# Shaping an antibody interface on a phosphopantetheine-binding protein

A serine marks this site, set between an aspartate and a leucine in the motif where carrier proteins typically receive their phosphopantetheine arm. The target is a phosphopantetheine-binding protein from Streptosporangiaceae, and the binder is an antibody Fv.

Target sequence: MTDSGGIVVEPWDDSFETVLRPHLMLLEPGMPIAADLDLREAGLDSLTLIEVLIAIETTYEIEFPDALLTGETFRTPGTLWTAISTIRDVPTGQAAS

Starting design: VH: QVQLQQSGSEMARPGASVKLPCKASGDNFEKLEIHWVKQRHGHGPEWIGNIIIHGSRINYAEKFKNKVTLTVDRSSRTVYMHLSRLTSEDSAVYYCTRPLPKEKYFYWGQGTSLTVSS VL: DILMTQTPLSLPVSLGDQASISCRSSQNLLDDFGDDHVEWYLQRPGQSPKLLIYKVSNRFSGVPDRFSGSGSGTDFTLKISRVEAEDLGIYYCFQLYGLHLTFGGGTKLEIK

Modelled complex:
Amino acid sequence: MTDSGGIVVEPWDDSFETVLRPHLMLLEPGMPIAADLDLREAGLDSLTLIEVLIAIETTYEIEFPDALLTGETFRTPGTLWTAISTIRDVPTGQAAS
Amino acid sequence: QVQLQQSGSEMARPGASVKLPCKASGDNFEKLEIHWVKQRHGHGPEWIGNIIIHGSRINYAEKFKNKVTLTVDRSSRTVYMHLSRLTSEDSAVYYCTRPLPKEKYFYWGQGTSLTVSS
Amino acid sequence: DILMTQTPLSLPVSLGDQASISCRSSQNLLDDFGDDHVEWYLQRPGQSPKLLIYKVSNRFSGVPDRFSGSGSGTDFTLKISRVEAEDLGIYYCFQLYGLHLTFGGGTKLEIK
Repeated sequence: MTDSGGIVVEPWDDSFETVLRPHLMLLEPGMPIAADLDLREAGLDSLTLIEVLIAIETTYEIEFPDALLTGETFRTPGTLWTAISTIRDVPTGQAAS
Repeated sequence: QVQLQQSGSEMARPGASVKLPCKASGDNFEKLEIHWVKQRHGHGPEWIGNIIIHGSRINYAEKFKNKVTLTVDRSSRTVYMHLSRLTSEDSAVYYCTRPLPKEKYFYWGQGTSLTVSS
Repeated sequence: DILMTQTPLSLPVSLGDQASISCRSSQNLLDDFGDDHVEWYLQRPGQSPKLLIYKVSNRFSGVPDRFSGSGSGTDFTLKISRVEAEDLGIYYCFQLYGLHLTFGGGTKLEIK
């Protein structure tokens, strides 16, 4: 889909929302997971963070470096996906293959 | 429904090694995070380290890096804590524990009492 | 390294007294994630710790309402409004910070 300024697409695949949504207990069912959603307001806390970390590492077969295990990384879906993409060595918004 | 089963008591001689099991029952073993905690009689608990089963991601507290090794046997759904070069200072109760993210607290195994004596 | 300093180490009381137990963290628990995760446990000999309070102030199921938790940042308190004989034992605070657990040294609640 194209708009007048260019192409605006979600930066992540369907697997990302599938992995993330079960851990956002304060987000209304069916509400979109926007790239700027405050994950803590959606229900992410210290224990949910660990569960999300494990789920992401399982799904994408990655291991988060300790340096990226920060509140900044997990503040929004956008920042989290950027970290995942960086670890996978895949540019945000484009796959080489 | 989440269970962490530990042995009750273990005896060992100084200089030996022991292997303490923590058997996890319930679903999805690969998504578990298991922590180990040492508690000597008359002392506060101490965090030893943890293992995230997926990818066998292991973290040790600095104090325990040269004393403890964590391993996992996926077929028996058991995490093992290996303690080496035992001394009387290793006599303690050893707990395994895991977070319950939906419940918002930690579930504890019953603990293993290790006695190191001549 | 994060330290939890628990005070007092021993708390002698008469039955019916109010008791107050403190834990202080060497670092602010409201770091990058914006929440505190502090639990309080009562431990009797030969048993696993029994959960009393989780997430600073939430009473676990079946725990009497004379137990309350409070605090934020670095200072956390467990209060017992009227001590009963069944409340005697050793109390521990514990926290999750990042992927590490840290414990207080314990407080023995005992009869004068």

All structures and binding outcomes here are computed predictions, not measurements. Binder residues are marked VH or VL and numbered sequentially along each chain. Each variant is built on, and compared with, the best design so far, called the template.

## VL H100->F

VL H100, in CDR-L3, has no lasting contact with the target. In the model, phenylalanine here renders the binder about as sticky as before. The new ring also finds no partner, although VL F33 shifts from target T70 and G71 toward L44, D45 and S46. The template is unchanged.

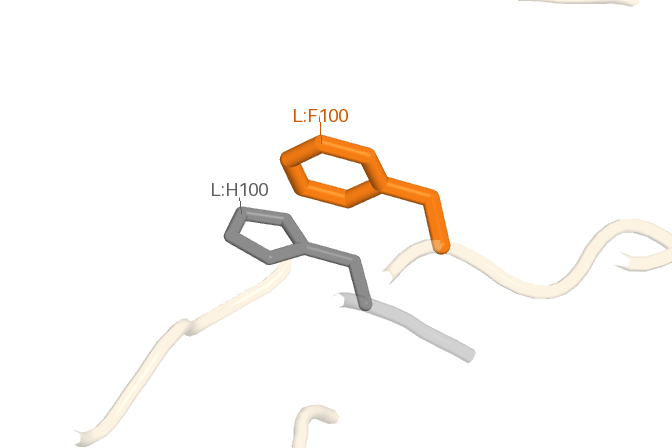
VL H100->F, with the old side chain gray and the new one orange; target residues, blue in other close-ups, are too distant to appear. In every panel, a dashed line is a polar contact in that particular model; the text follows the consensus of the predictions, so the two can differ.

## VH R57->Y

VH R57, in CDR-H2, forms salt bridges with target E57 and D66 and a hydrogen bond to the backbone of target F64. For predicted binding, tyrosine is detrimental, and arginine stays. The variant has no reliable pose, but a neutral ring probably cannot substitute for a positive charge among acidic groups.

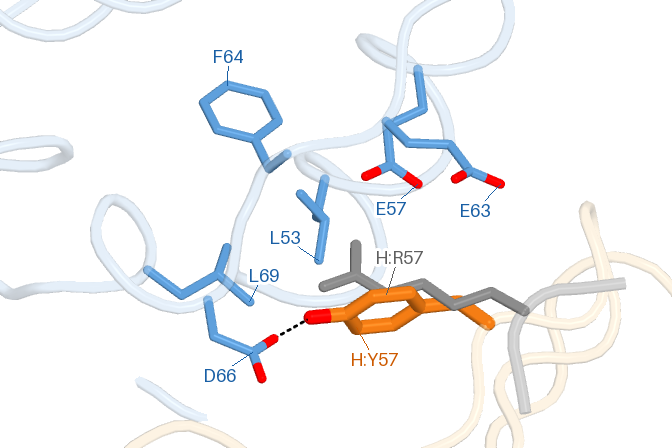
VH R57->Y among target E57, F64 and D66.

## VH K104->D / VL D32->K / VL D35->Q / VL L99->F

VH K104, in CDR-H3, pairs with target D45 and hydrogen-bonds to T48. In CDR-L1, VL D32 bonds to the target G71 backbone and VL D35 engages target D45 and S46, while VL L99 in CDR-L3 rests against target I50.

The binder bearing these replacements is predicted to stick worse than the template and is set aside. Its pose is uncertain. Placing an aspartate opposite target D45 may cause repulsion, but no single replacement can be blamed.

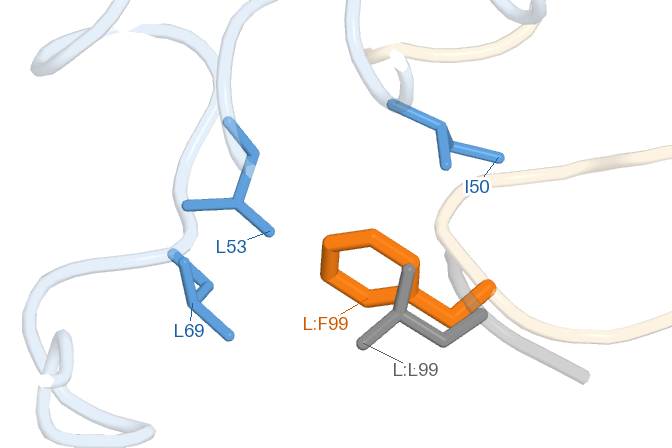
VL L99->F beside target I50, L53 and L69.

## VH P99->R

VH P99, in CDR-H3, only grazes target L47. Arginine renders the modelled binder far less sticky, so proline stays. No dependable pose emerges. A long, charged side chain may fit poorly beside the leucine, or the loop may need proline's rigidity.

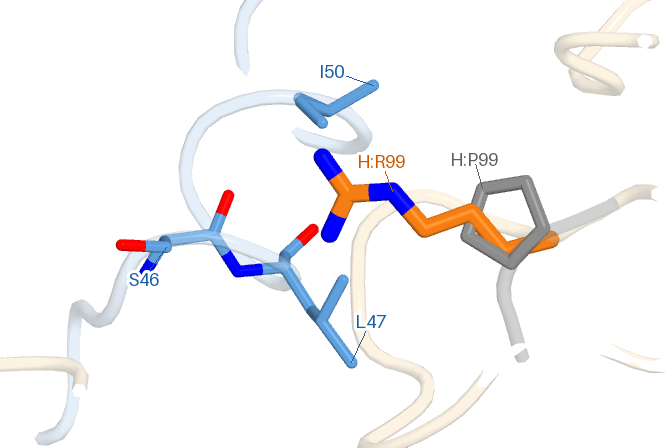
VH P99->R, overlaid on the template's pose, near target S46, L47 and I50.

## VH L100->R

The neighbouring VH L100 also just brushes target L47. For computed binding, arginine is roughly neutral, and the template stands. The new residue touches L47 as lightly as the old, suggesting that this side chain contributes little to the interface.

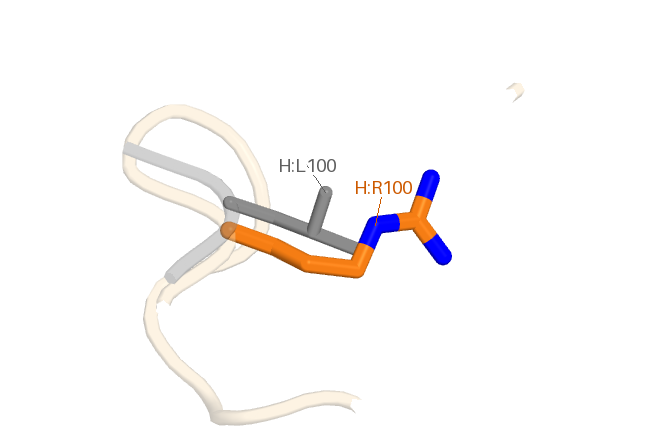
VH L100->R, with no target residue near enough to show.

## VH R57->Q

Glutamine replaces the arginine that links CDR-H2 to target E57, D66 and the F64 backbone. This binder is expected to stick far worse than the template and is dropped. It has no trustworthy pose, but since an amide offers hydrogen bonds without charge, the loss of salt bridges is a likely cause.

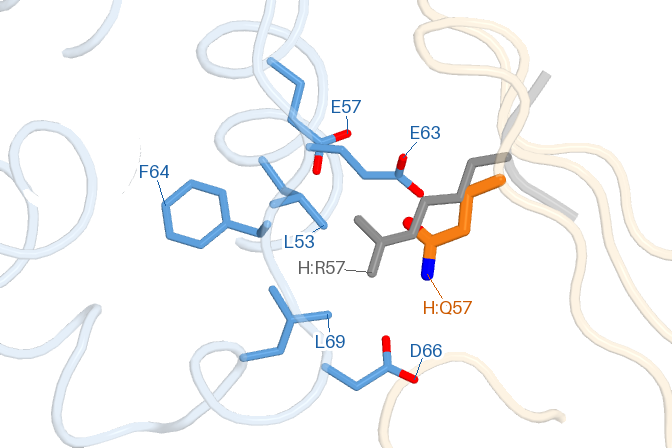
VH R57->Q, overlaid on the template's pose, with target E57, F64 and D66.

## VH R57->L

Leucine takes the same position, where arginine pairs with target E57 and D66. In the prediction, it renders the binder far less sticky, and arginine is retained. The pose is again unresolved. Leucine offers neither charge nor side-chain hydrogen bonds, so it presumably leaves the acidic patch unsatisfied.

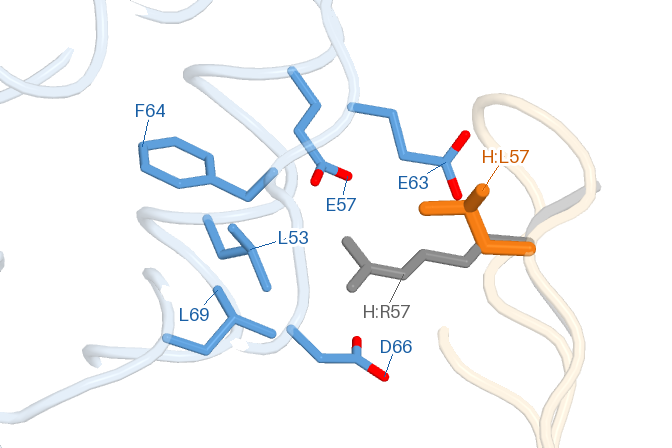
VH R57->L, overlaid on the template's pose, with target L53, E57, F64 and D66.

## VL G34->P

VL G34, in CDR-L1, makes only glancing contact with target R40. For predicted binding, proline is beneficial, and this variant becomes the template.

The ring lies against target D45 and L49, and VL D32 gains a hydrogen bond from its own backbone to that of target G71. VL F33 loses contact with target G71, as does VL L96 with target L47. Proline probably helps by adding surface and restraining a loop that glycine leaves flexible.

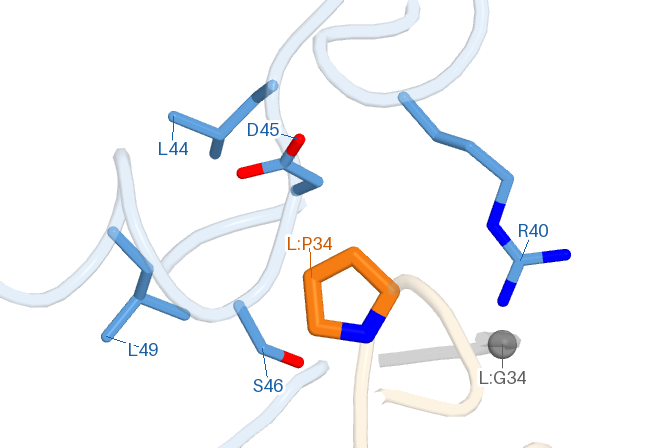
VL G34->P beside target R40, D45, S46 and L49.

## VH G55->N / VL D32->H

VH G55, in CDR-H2, has no regular partner, while VL D32 bonds through its backbone to target G71. The binder bearing both replacements is predicted to stick better than the template and succeeds it.

VH N55 hydrogen-bonds to target E57, as does VH H54, which leaves target T58. VH P99 settles against target L47, and VL H32 preserves the backbone bond. The added bonding around E57 is a plausible explanation, although neither replacement is tested alone.

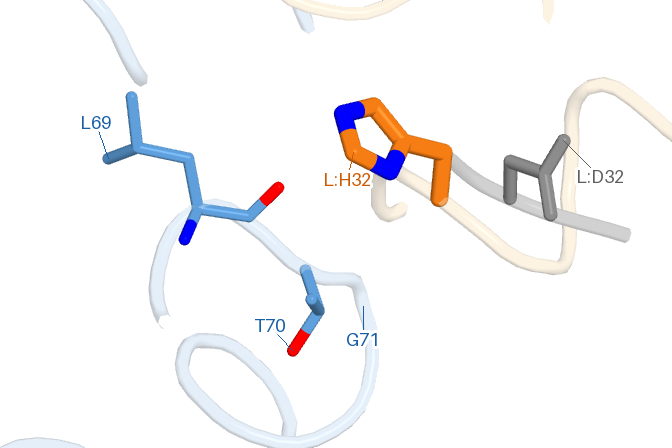
VL D32->H near target L69, T70 and G71.

## VH E33->V / VH Y105->F / VL F33->W / VL K55->M

VH E33 in CDR-H1 contacts target I50, and VH Y105 in CDR-H3 skims target L47. VL F33 lies on target L49 and L69, while VL K55 in CDR-L2 forms a salt bridge with target D45. Together, the replacements render the modelled binder stickier, and all are carried forward.

VL W33 keeps the old contacts and extends to target T70 and G71, and VH F106 gains contact with target L47. VH V33 and VH F105 touch the target only lightly, and VL M55 gives up the salt bridge. Broader aromatic packing and the removal of a charge beside target I50 may outweigh that loss, but their effects cannot be separated.

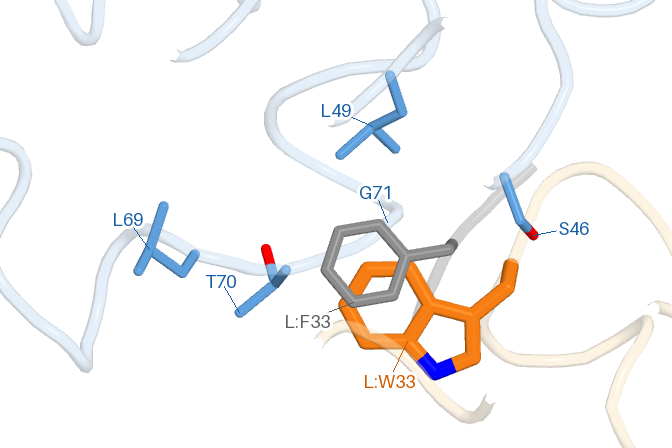
VL F33->W with target L49, L69, T70 and G71.

## VH P101->Q

VH P101, in CDR-H3, sits against target L47 and E51. For computed binding, glutamine is detrimental and is not kept. It reaches the same residues, but VH F106 loses contact with target L47. A flexible polar side chain may suit this partly nonpolar surface less well than a ring.

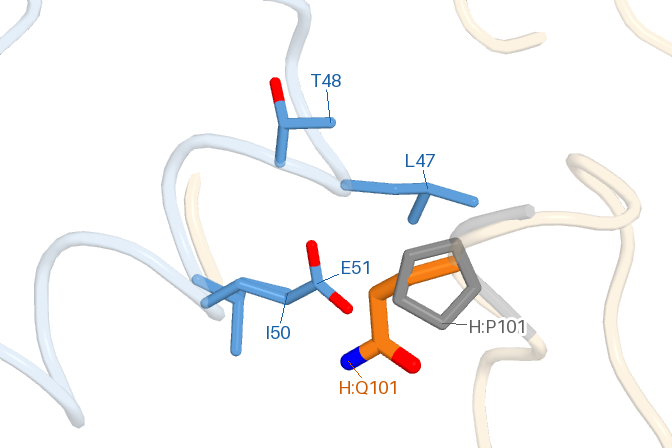
VH P101->Q beside target L47, I50 and E51.

## VH I52->T / VH R57->A / VH P101->M / VL D35->G

VH I52 in CDR-H2 touches target I54, VH R57 holds the acidic patch, and VH P101 meets target L47 and E51. VL D35 hydrogen-bonds to target S46 but lies near the like charge of target D45. This binder is predicted to stick worse than the template and is discarded.

VH T52 scarcely reaches target I54, and VH A57 contacts target E63 with no salt bridges. VH M101 adds target I50, while VL G35 bonds to target S46 through its backbone. Losing the arginine is a likely cost, given the single replacements there, but the other contributions remain unknown.

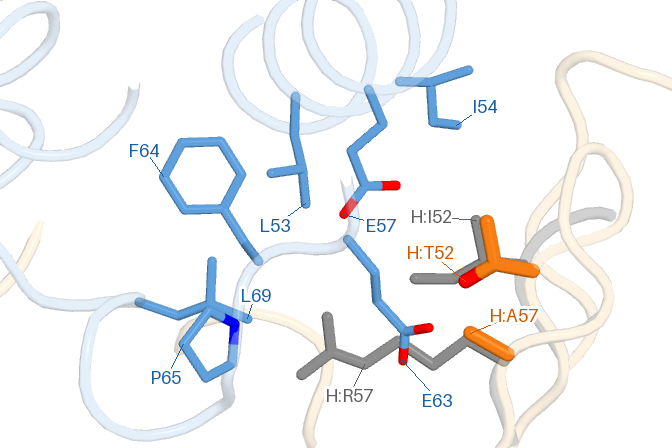
VH R57->A / VH I52->T with target I54, E57, E63 and F64.

## VH P101->Y

Tyrosine replaces the proline lying against target L47 and E51. In the model, it renders the binder stickier, and the variant becomes the template.

VH Y101 keeps those contacts and adds target I50. Elsewhere, VH K104 reaches target L47 and VH N55 reaches target E63. VL H32 trades its backbone bond with target G71 for contact with E72, and VL D35 no longer crowds target D45. A broad, rigid ring probably covers this helical surface better than either proline or glutamine.

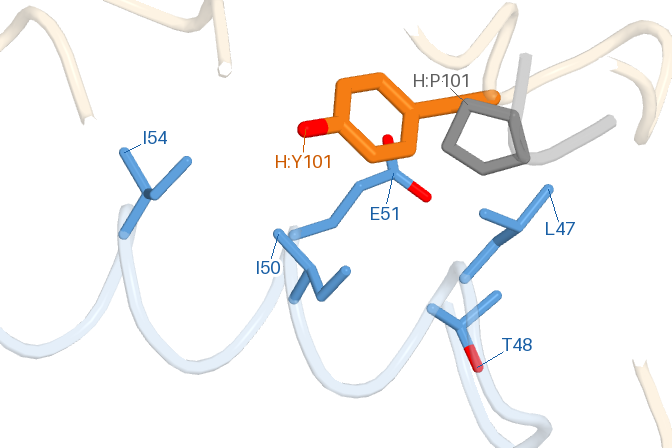
VH P101->Y with target L47, I50, E51 and I54.

## VL H32->F / VL L99->Q

VL H32 touches target G71 and E72, and its backbone bonds to target R40. VL L99 nestles among target I50, L53 and L69. For predicted binding, the pair is strongly detrimental, and the template stands.

VL F32 contacts target L69 instead, VL Q99 only brushes target L53 and L69, and VL P34 stops packing against target S46. A polar amide on a hydrophobic patch and a disturbed CDR-L1 could each contribute.

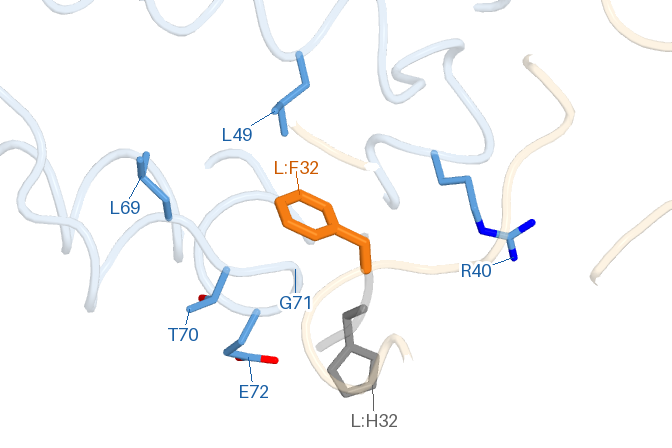
VL H32->F near target R40, L69, G71 and E72.

## VH I52->T / VH N55->R / VH Y101->F / VL P34->S

VH I52 meets target I54, VH N55 bonds to target E57, and VH Y101 covers target L47, I50 and E51. VL P34 fits against target R40, D45, S46 and L49. The binder bearing these replacements is expected to stick worse than the template and is not adopted.

VH T52 and VH F101 keep their partners, and VH R57 gains a salt bridge with target E63. However, VH R55 touches target E57 and I62 without the hydrogen bond, and VL S34 retains only target S46. These losses may explain the result, though neither is isolated.

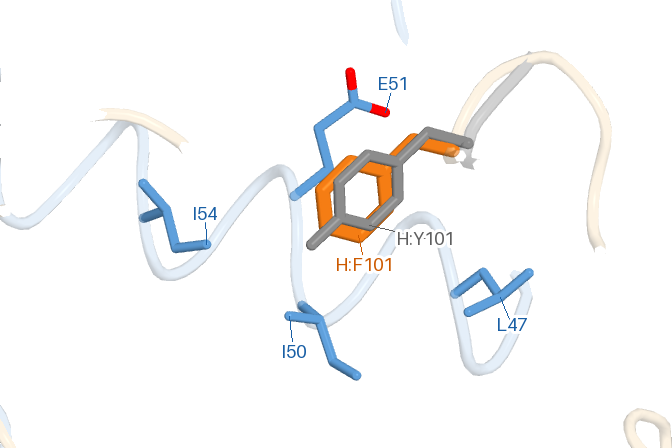
VH Y101->F beside target L47, I50, E51 and I54.

## The resulting design

The best design carries VH E33->V / G55->N / P101->Y / Y105->F and VL D32->H / F33->W / G34->P / K55->M. Its predicted binding is far better than that of the starting design, and its interface is modelled with confidence.

Final sequence: VH: QVQLQQSGSEMARPGASVKLPCKASGDNFEKLVIHWVKQRHGHGPEWIGNIIIHNSRINYAEKFKNKVTLTVDRSSRTVYMHLSRLTSEDSAVYYCTRPLYKEKFFYWGQGTSLTVSS VL: DILMTQTPLSLPVSLGDQASISCRSSQNLLDHWPDDHVEWYLQRPGQSPKLLIYMVSNRFSGVPDRFSGSGSGTDFTLKISRVEAEDLGIYYCFQLYGLHLTFGGGTKLEIK

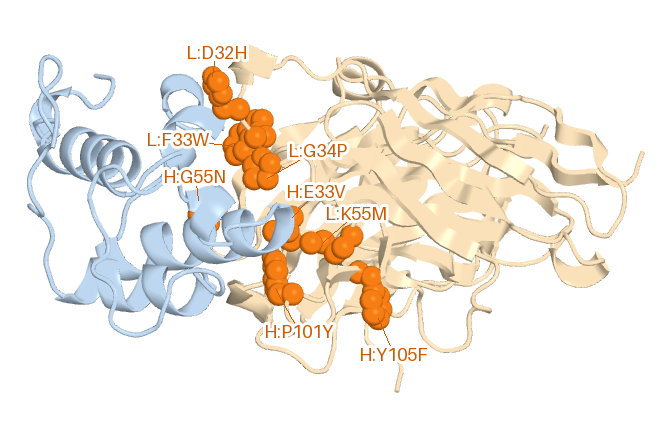
The final complex, with the target pale blue, the binder pale orange and the side chains that differ from the start as orange spheres.

## What this target wants from a binder

The predictions favor hydrophobic cover for target L47, I50, L53 and I54, supplied by tyrosine at VH 101, isoleucine at VH 52 and leucines at VL 96 and VL 99. Around target S46, L49 and L69, they favor proline at VL 34, alongside a tryptophan at VL 33 whose benefit is not isolated.

On the acidic flanks, they favor positive charge and hydrogen-bond donors. The clearest case is arginine at VH 57, which engages target D66 and the F64 backbone. VH H54 and VH N55 bond to target E57, and VH K104 pairs with target D45.

The predictions argue against a neutral residue at VH 57, arginine at VH 99 and glutamine at VH 101. With less certainty, because the replacements come in groups, they also discourage an acid at VH 104 and polar side chains at VL 34 or VL 99.